# A nanobody against a Marinomonas DUF4174 protein

A tryptophan set in a β-strand is the most distinctive residue of this site on the DUF4174 domain-containing protein from Marinomonas. The site also takes in a helical face, further strand residues and a loop. The binder is a 114-residue nanobody (VHH). All structures and binding changes here are computed from modelled interfaces, not measured.

Target sequence: MKMLYQAILFSLLWSLSVQASGLPTLSDLSRFRWENRLVLIDNDKNHTETLTWLVQKNAEVNGRDILWFILHQDSVATNYSGKITSDFASQVRQIYRIGQSQMLLIGKDGGVKSRLDQVDLQAIFTEIDAMPMRRREMRD

Starting nanobody: QVQLVESGGGLVQVGGSLRLSCVVSGSTLGGVLLGWYRQAPGKRREMVADILNENSILYAGSVKGRFTISRDNAKKTSYLQMNNVKPEDTGVYYCRLLTPPEYWGQGTQVTVSS

Modelled complex:
């Protein structure tokens, strides 16, 4: 009985001993609540144009606290500077039920605020700017 | 002032390999989008590869599996390794840096001979 109990505790301690020395490695998006709005884009056939536009609009993106993630098959492009797990795209699709060619806006409260059947980044900025929390931010 | 200088272009046999380099002066490379674009005669400039960070590397479908983009931020250099080249890879290859603003090199010619 003692040996089995120690093996369970050792296994739990082993899973807790992994520490990143920098930004956390992401496997999902739950940690950004109350810090960031999230923009998710799945299997965008114009992903180079979308990526270019997001980088060109970096000041507007940062001013709205946006982290964006372009999911392309099993690959991800993002402005998150830490590491992402190999299963990140599949985990995100499962959690948020993203359809192919969809674009999702997730608010700072973690709720899905908009689900578009095409990429429309200007519509996302307009949607954010209409939110009560965003209007309070702009007054500051 | 930001400047981009490409090198490594030239004549290469079909199925061969070539490595392009882009040296950036006047900017750091942390947090910026680096890319390689190409233009064949009579065609629009097209993306070949873009790299933002280790999690964000995109390739044109026509080069996927044959070309590899990389960066060395300490040397302020972007690389494009071109393997198994094909005649349709012929063109002028441009380095792109998007900080913003956007910067381009003057290009380096790649010619694939049969």
């Amino acid at each position: 009985m003692k040996m089995l109990y120690q093996a369970i505790l050792f296994s739990l301690l082993w899973s807790l001993s992994v520490q990143a020395s920098g930004l956390p490695t992401l496997s999902d998006l739950s940690r950004f609540r109350w810090e960031n709005r999230l923009v998710l884009i799945d299997n965008d056939k114009n992903h180079t144009e979308t990526l270019t536009w997001l980088v060109q609009k970096n000041a507007e993106v940062n001013g709205r606290d946006i982290l964006w993630f372009i999911l392309h098959q099993d690959s991800v492009a993002t402005n998150y500077s830490g590491k992402i797990t190999s299963d990140f795209a599949s985990q995100v699709r499962q959690i948020y039920r993203i359809g192919q060619s969809q674009m999702l806006l997730i608010g700072k409260d973690g709720g899905v605020k908009s689900r578009l059947d095409q990429v429309d980044l200007q519509a996302i900025f307009t949607e954010i700017d209409a939110m009560p929390m965003r209007r309070r931010e702009m007054r500051d | 002032q930001v400047q981009l200088v490409e090198s490594g272009g030239g004549l290469v046999q079909v199925g061969g390999s070539l490595r392009l380099s882009c040296v950036v002066s006047g900017s750091t490379l942390g947090g910026v989008l680096l890319g390689w674009y190409r233009q064949a005669p009579g065609k629009r400039r097209e993306m070949v590869a873009d790299i933002l960070n280790e999690n964000s590397i995109l390739y044109a479908g026509s080069v996927k599996g044959r070309f590899t983009i990389s960066r060395d931020n300490a040397k302020k250099t972007s690389y494009l390794q071109m393997n198994n080249v094909k005649p349709e890879d012929t063109g002028v290859y441009y380095c792109r840096l998007l900080t913003p603003p956007e910067y381009w090199g003057q290009g380096t010619q790649v010619t694939v001979s049969s």

Numbering is sequential along each chain and follows no antibody scheme. Every substitution is in the binder, and each mutant is compared with the parent sequence, the best design up to that point.

## P100A

Following P100A, predicted binding to the target is reduced. In the parent, Pro100 of CDR3 rests against Gln56 on the target's helix, whereas the mutant has no reliable docked position. Alanine may give up both the ring's contact surface and its restraint on the loop. Proline stays.

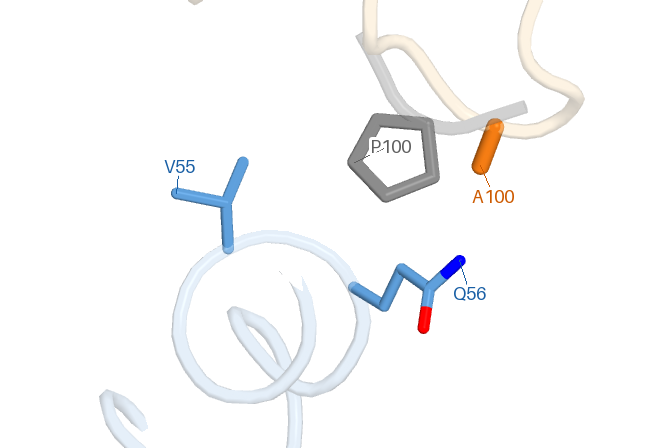
P100A laid onto the parent's pose near target Val55 and Gln56, with the old side chain gray, the new one orange and target residues blue. Only one of the repeated predictions is pictured each time, with dashes for its possible hydrogen bonds; the text follows the consensus of the predictions, so the two can differ.

## L33I/N55L

For the binder carrying L33I/N55L, the modelled association is disfavored relative to the parent sequence. Leu33 in CDR1 ordinarily touches target Leu51, and Asn55 in CDR2 hydrogen-bonds to the backbone of target Gly82. Leucine's side chain cannot make that bond, but the mutant's placement is uncertain and neither substitution can be singled out. Both are dropped.

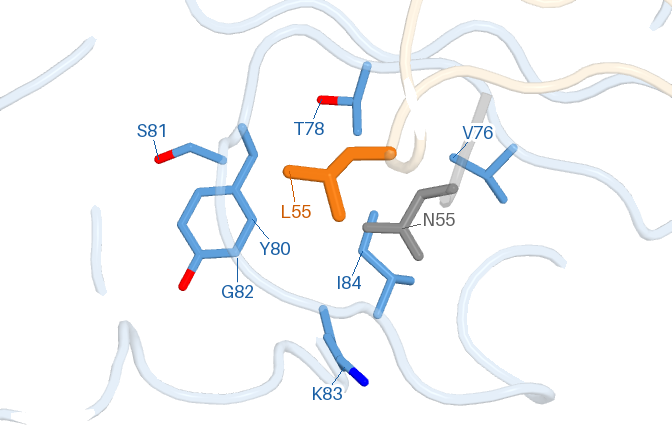
N55L beside target Val76, Thr78 and the loop from Tyr80 to Ile84.

## R96K

R96K is predicted to be probably indistinguishable from the parent sequence. Arg96 in CDR3 hydrogen-bonds to target Thr52, while the shorter lysine keeps the charge but finds no lasting partner. The bond therefore seems to contribute little. With nothing gained, arginine is retained.

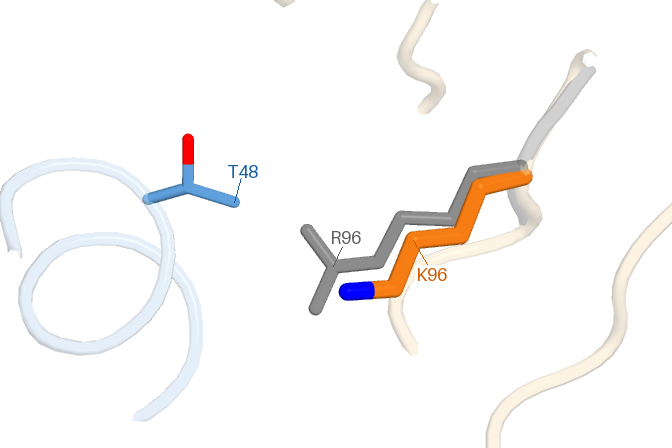
R96K near target Thr48, with the parent laid onto the mutant's pose.

## D50Q/P100H

According to the structural model, D50Q/P100H decreases binding. Asp50 in CDR2 only grazes target Thr48 and Leu51, and glutamine lengthens it and removes its charge. Histidine replaces the proline that meets target Gln56. No convincing complex emerges, and the pair is discarded. The loss echoes P100A, though Gln50 may share the blame.

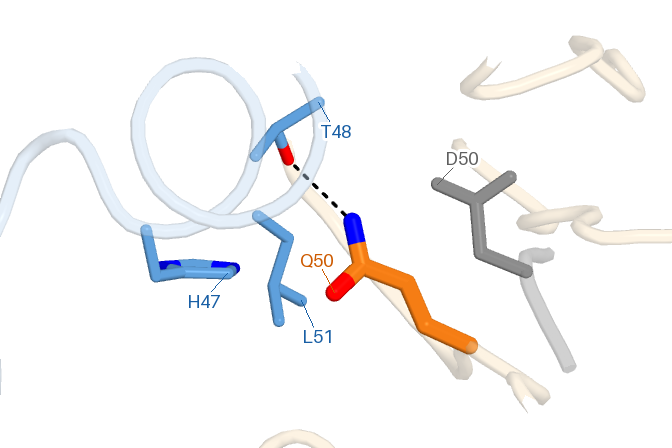
D50Q beside target His47, Thr48 and Leu51.

## L52T

Following L52T, binding is expected to weaken. Leu52 in CDR2 lies against target Trp68, and with threonine the binder no longer docks convincingly. A short, partly polar side chain is plausibly a poor partner for the broad indole ring. Leucine is kept.

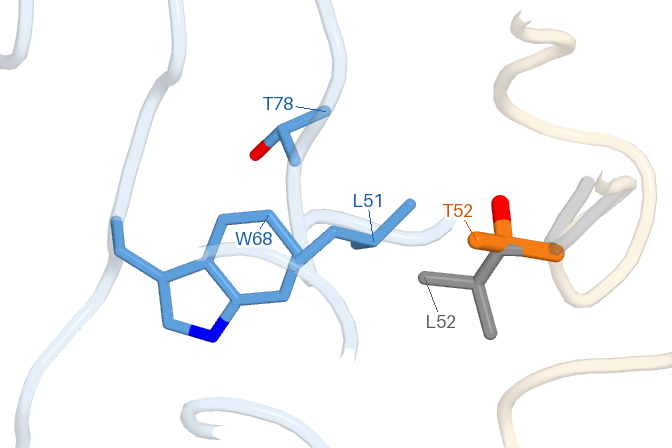
L52T laid onto the parent's pose, with target Leu51, Trp68 and Thr78.

## N55L/L58P

With N55L/L58P, the computed association is less favorable than that of the parent sequence. The mutant gives up the asparagine that bonds to target Gly82 and the CDR2 leucine that contacts target His47 and Leu51. Proline could also distort the backbone, but the binding mode is unresolved and the effects cannot be separated. Neither substitution is adopted.

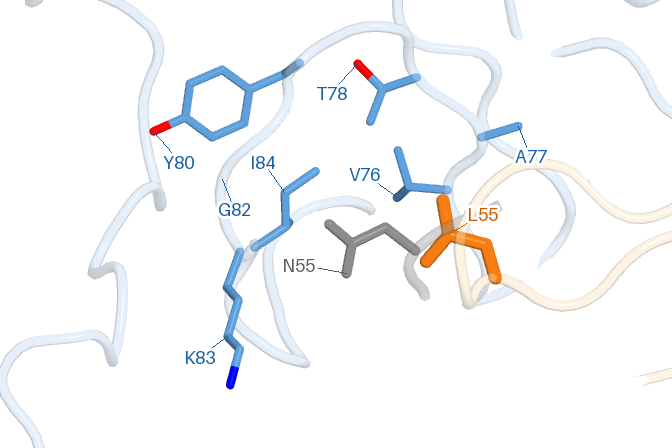
N55L among target Val76, Ala77, Thr78, Tyr80, Gly82, Lys83 and Ile84.

## E54A

The prediction for E54A is binding probably no different from that of the parent sequence. Neither glutamate nor alanine at this CDR2 position holds a persistent contact with the target, so the negative charge appears dispensable. The parent is unchanged.

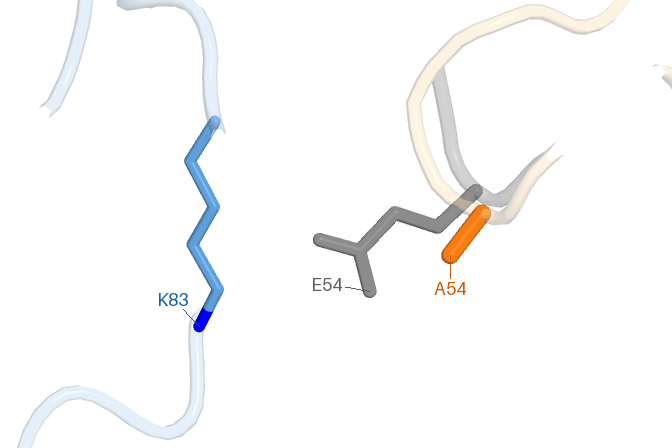
E54A with target Lys83.

## L52F

In the structural model, L52F leaves binding essentially unaffected. Phenylalanine trades leucine's contact with target Trp68 for contacts with target Val55 and Asn79. Taken with L52T, this suggests that nonpolar bulk matters more at binder position 52 than touching the tryptophan itself. Leucine remains.

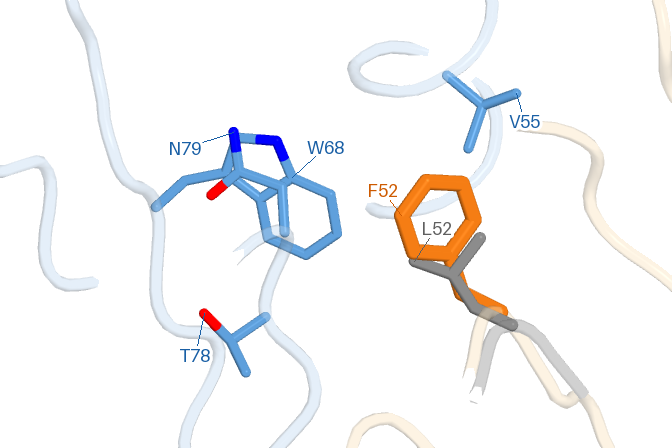
L52F among target Val55, Trp68, Thr78 and Asn79.

## N55I/S56W

Following N55I/S56W, predicted binding falls. Ser56 in CDR2 sits against target Ala77 and hydrogen-bonds to the backbone of target Thr78. Tryptophan may be too large for so close an approach, while isoleucine forfeits the Asn55 bond to target Gly82. Either could explain why the mutant cannot be placed with confidence, and both are set aside.

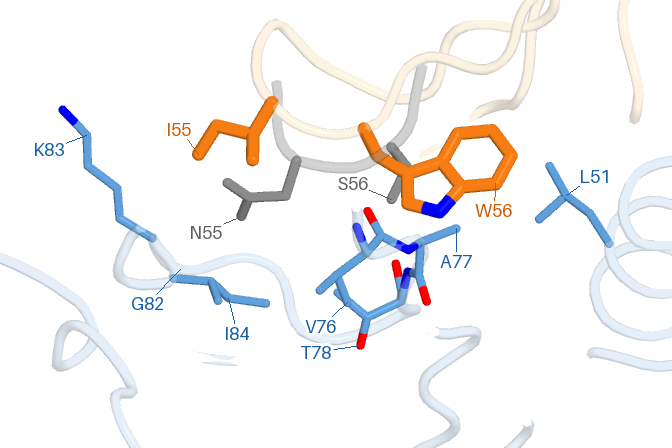
N55I/S56W laid onto the parent's pose, with target Leu51, Val76 to Thr78 and Gly82 to Ile84.

## L58S

For the L58S mutant, the modelled association is disfavored relative to the parent sequence. Serine is small and polar, and probably cannot cover the surface that leucine meets on target His47 and Leu51. The complex becomes ill-defined. This lone substitution argues for a substantial nonpolar side chain at binder position 58, and leucine stays.

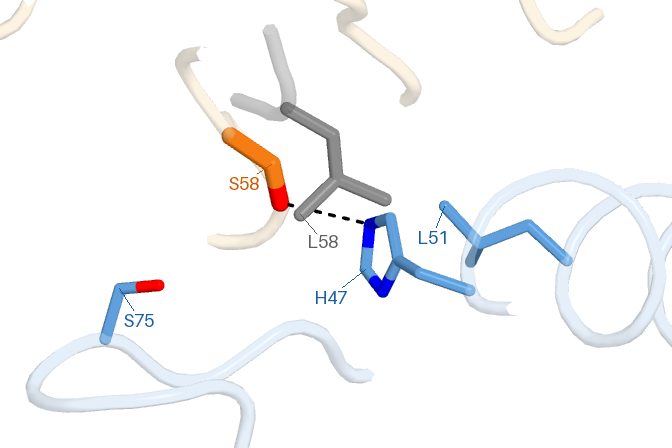
L58S near target His47, Leu51 and Ser75.

## L52K/S56V

L52K/S56V is predicted to bind probably more loosely than the parent sequence. Lysine brings a charge to the position facing target Trp68, and valine removes the hydroxyl beside the backbone of target Thr78. Both are plausible liabilities, but no dependable structure is available to tell them apart. Neither is carried forward.

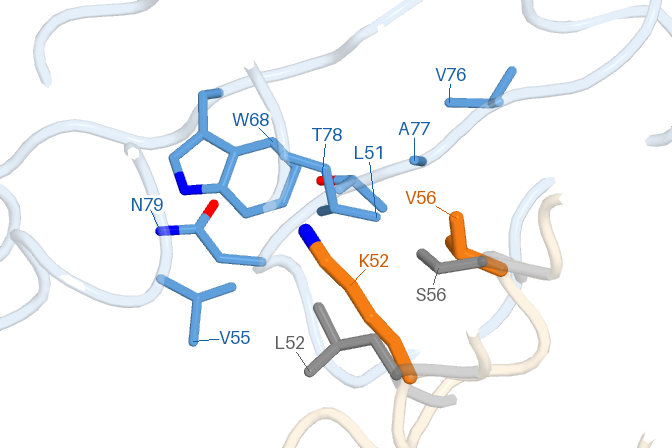
L52K/S56V laid onto the parent's pose, with target Leu51, Val55, Trp68 and Val76 to Asn79.

## N55Y

According to the structural model, N55Y increases binding. The asparagine's hydrogen bond to target Gly82 gives way to tyrosine packing against target Gly82 and Lys83, and binder Ser56 loses its contact with target Ala77. Glycine leaves the backbone exposed and lysine offers a long aliphatic stem, both good surfaces for a flat ring, which probably outweighs the losses. The earlier leucine and isoleucine lack such a ring, although neither is tested alone. This mutant becomes the parent sequence.

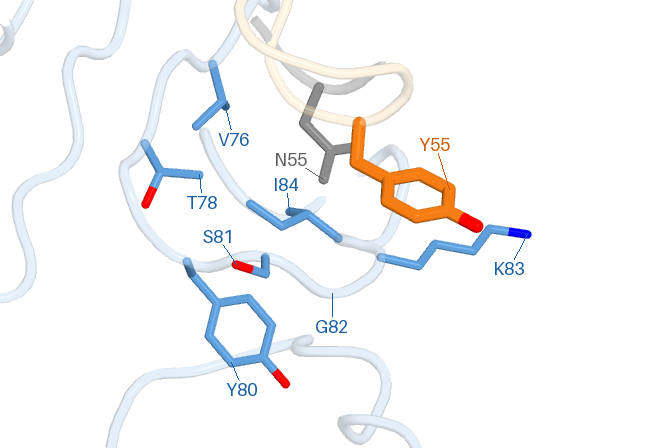
N55Y beside target Val76, Thr78 and the loop from Tyr80 to Ile84.

## Y55L/L98Y

Following Y55L/L98Y, predicted binding is sharply reduced. The aromatic ring is removed from target Gly82 and Lys83, and a larger residue replaces Leu98 of CDR3, which nestles against target Thr52 and Val55. Lost loop contact or crowding at the helix could be responsible, but the model offers no trustworthy arrangement to inspect. Tyr55 and Leu98 both stay.

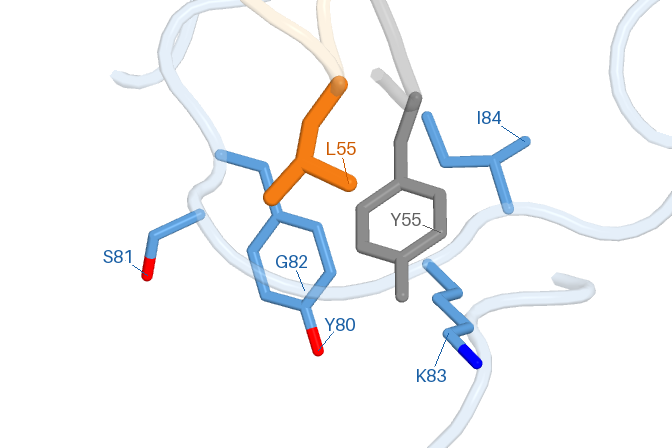
Y55L against the target loop from Tyr80 to Ile84.

## L33V/L58I

For the binder carrying L33V/L58I, the computed association is strongly favored over the parent sequence. The smaller Val33 only brushes target Leu51 and Val55, where leucine packed against Leu51. In this parent, Leu58 contacts target His47, Ser75, Val76 and Ala77, and isoleucine keeps these while also reaching target His72.

Elsewhere, binder Tyr37 gains a hydrogen bond to target Thr48, binder Asp50 gains one to target His47, and binder Leu52 now meets target Ala77. The reshaped side chains may let the whole face seat more closely, although the credit cannot be divided between them. Both enter the parent sequence.

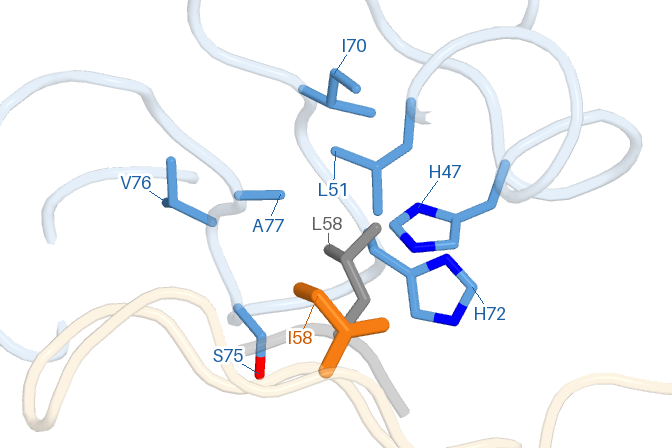
L58I among target His47, Leu51, Ile70, His72 and Ser75 to Ala77.

## Y55N/I58L

Y55N/I58L is predicted to bind probably far more loosely than the parent sequence. Asn55 hydrogen-bonds to the backbone of target Ser81 and Gly82 in place of the ring's packing, and Leu58 falls short of target His72. The binder also shifts. Its Val33 settles onto target Leu51, its Asp50 leaves target His47 and Leu51 to touch and bond with Thr48, and its Tyr37 stops packing against that threonine.

Only Val33 distinguishes this mutant from the starting nanobody, so that substitution alone does not sustain the predicted gain. Tyr55 and Ile58 are retained.

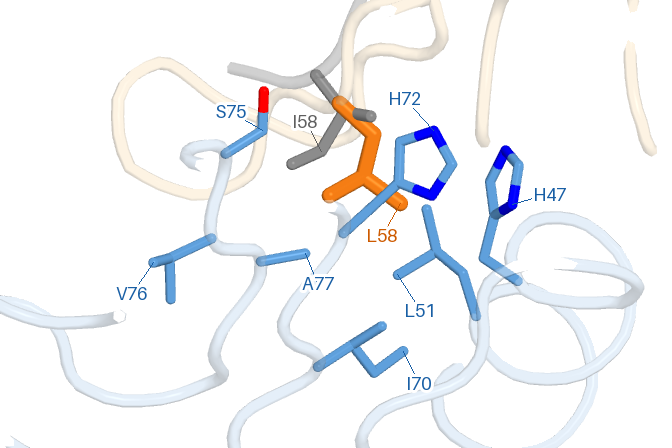
I58L among target His47, Leu51, Ile70, His72 and Ser75 to Ala77.

## The resulting design

The best design overall is L33V/N55Y/L58I. It is predicted to bind far better than the starting nanobody, with a confidently modelled interface.

Final sequence: QVQLVESGGGLVQVGGSLRLSCVVSGSTLGGVVLGWYRQAPGKRREMVADILNEYSIIYAGSVKGRFTISRDNAKKTSYLQMNNVKPEDTGVYYCRLLTPPEYWGQGTQVTVSS

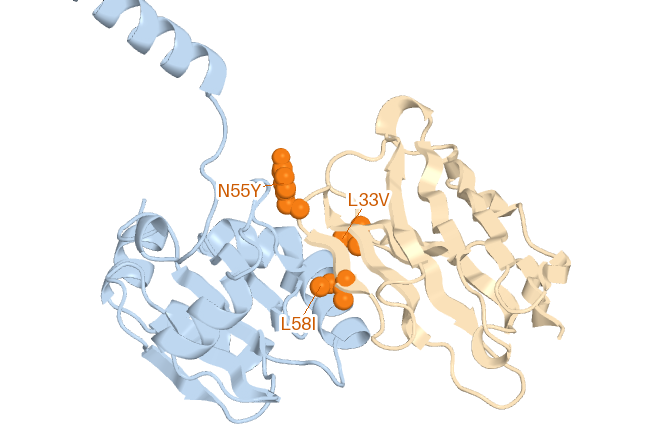
The final complex, with the target pale blue, the binder pale orange and the side chains that differ from the start as orange spheres.

## What the target asks of a binder

The predictions favor an interface carried mainly by CDR2. Binder position 55 does best with tyrosine against target Gly82 and Lys83. Position 58 calls for a nonpolar side chain between target His47 and the strand from Ser75 to Ala77, best supplied by isoleucine in combination with Val33. Position 52, near target Trp68, needs nonpolar bulk, with leucine and phenylalanine about equal.

Along the target's helix, the predictions favor keeping binder Pro100 and, on less direct evidence, Leu98. The final model also has hydrogen bonds from binder Tyr37 to target Thr48, from binder Asp50 to target His47, and from binder Ser56 to the backbone of target Val76 and Thr78. Binder Glu54 tolerates alanine, and Arg96 tolerates lysine.

The substitutions to avoid are small polar residues at binder positions 52 and 58, and removal of the proline at 100. Leucine or isoleucine at 55, tryptophan or valine at 56, lysine at 52, proline at 58 and tyrosine at 98 also warrant caution, although each is predicted to weaken binding only in company with another substitution.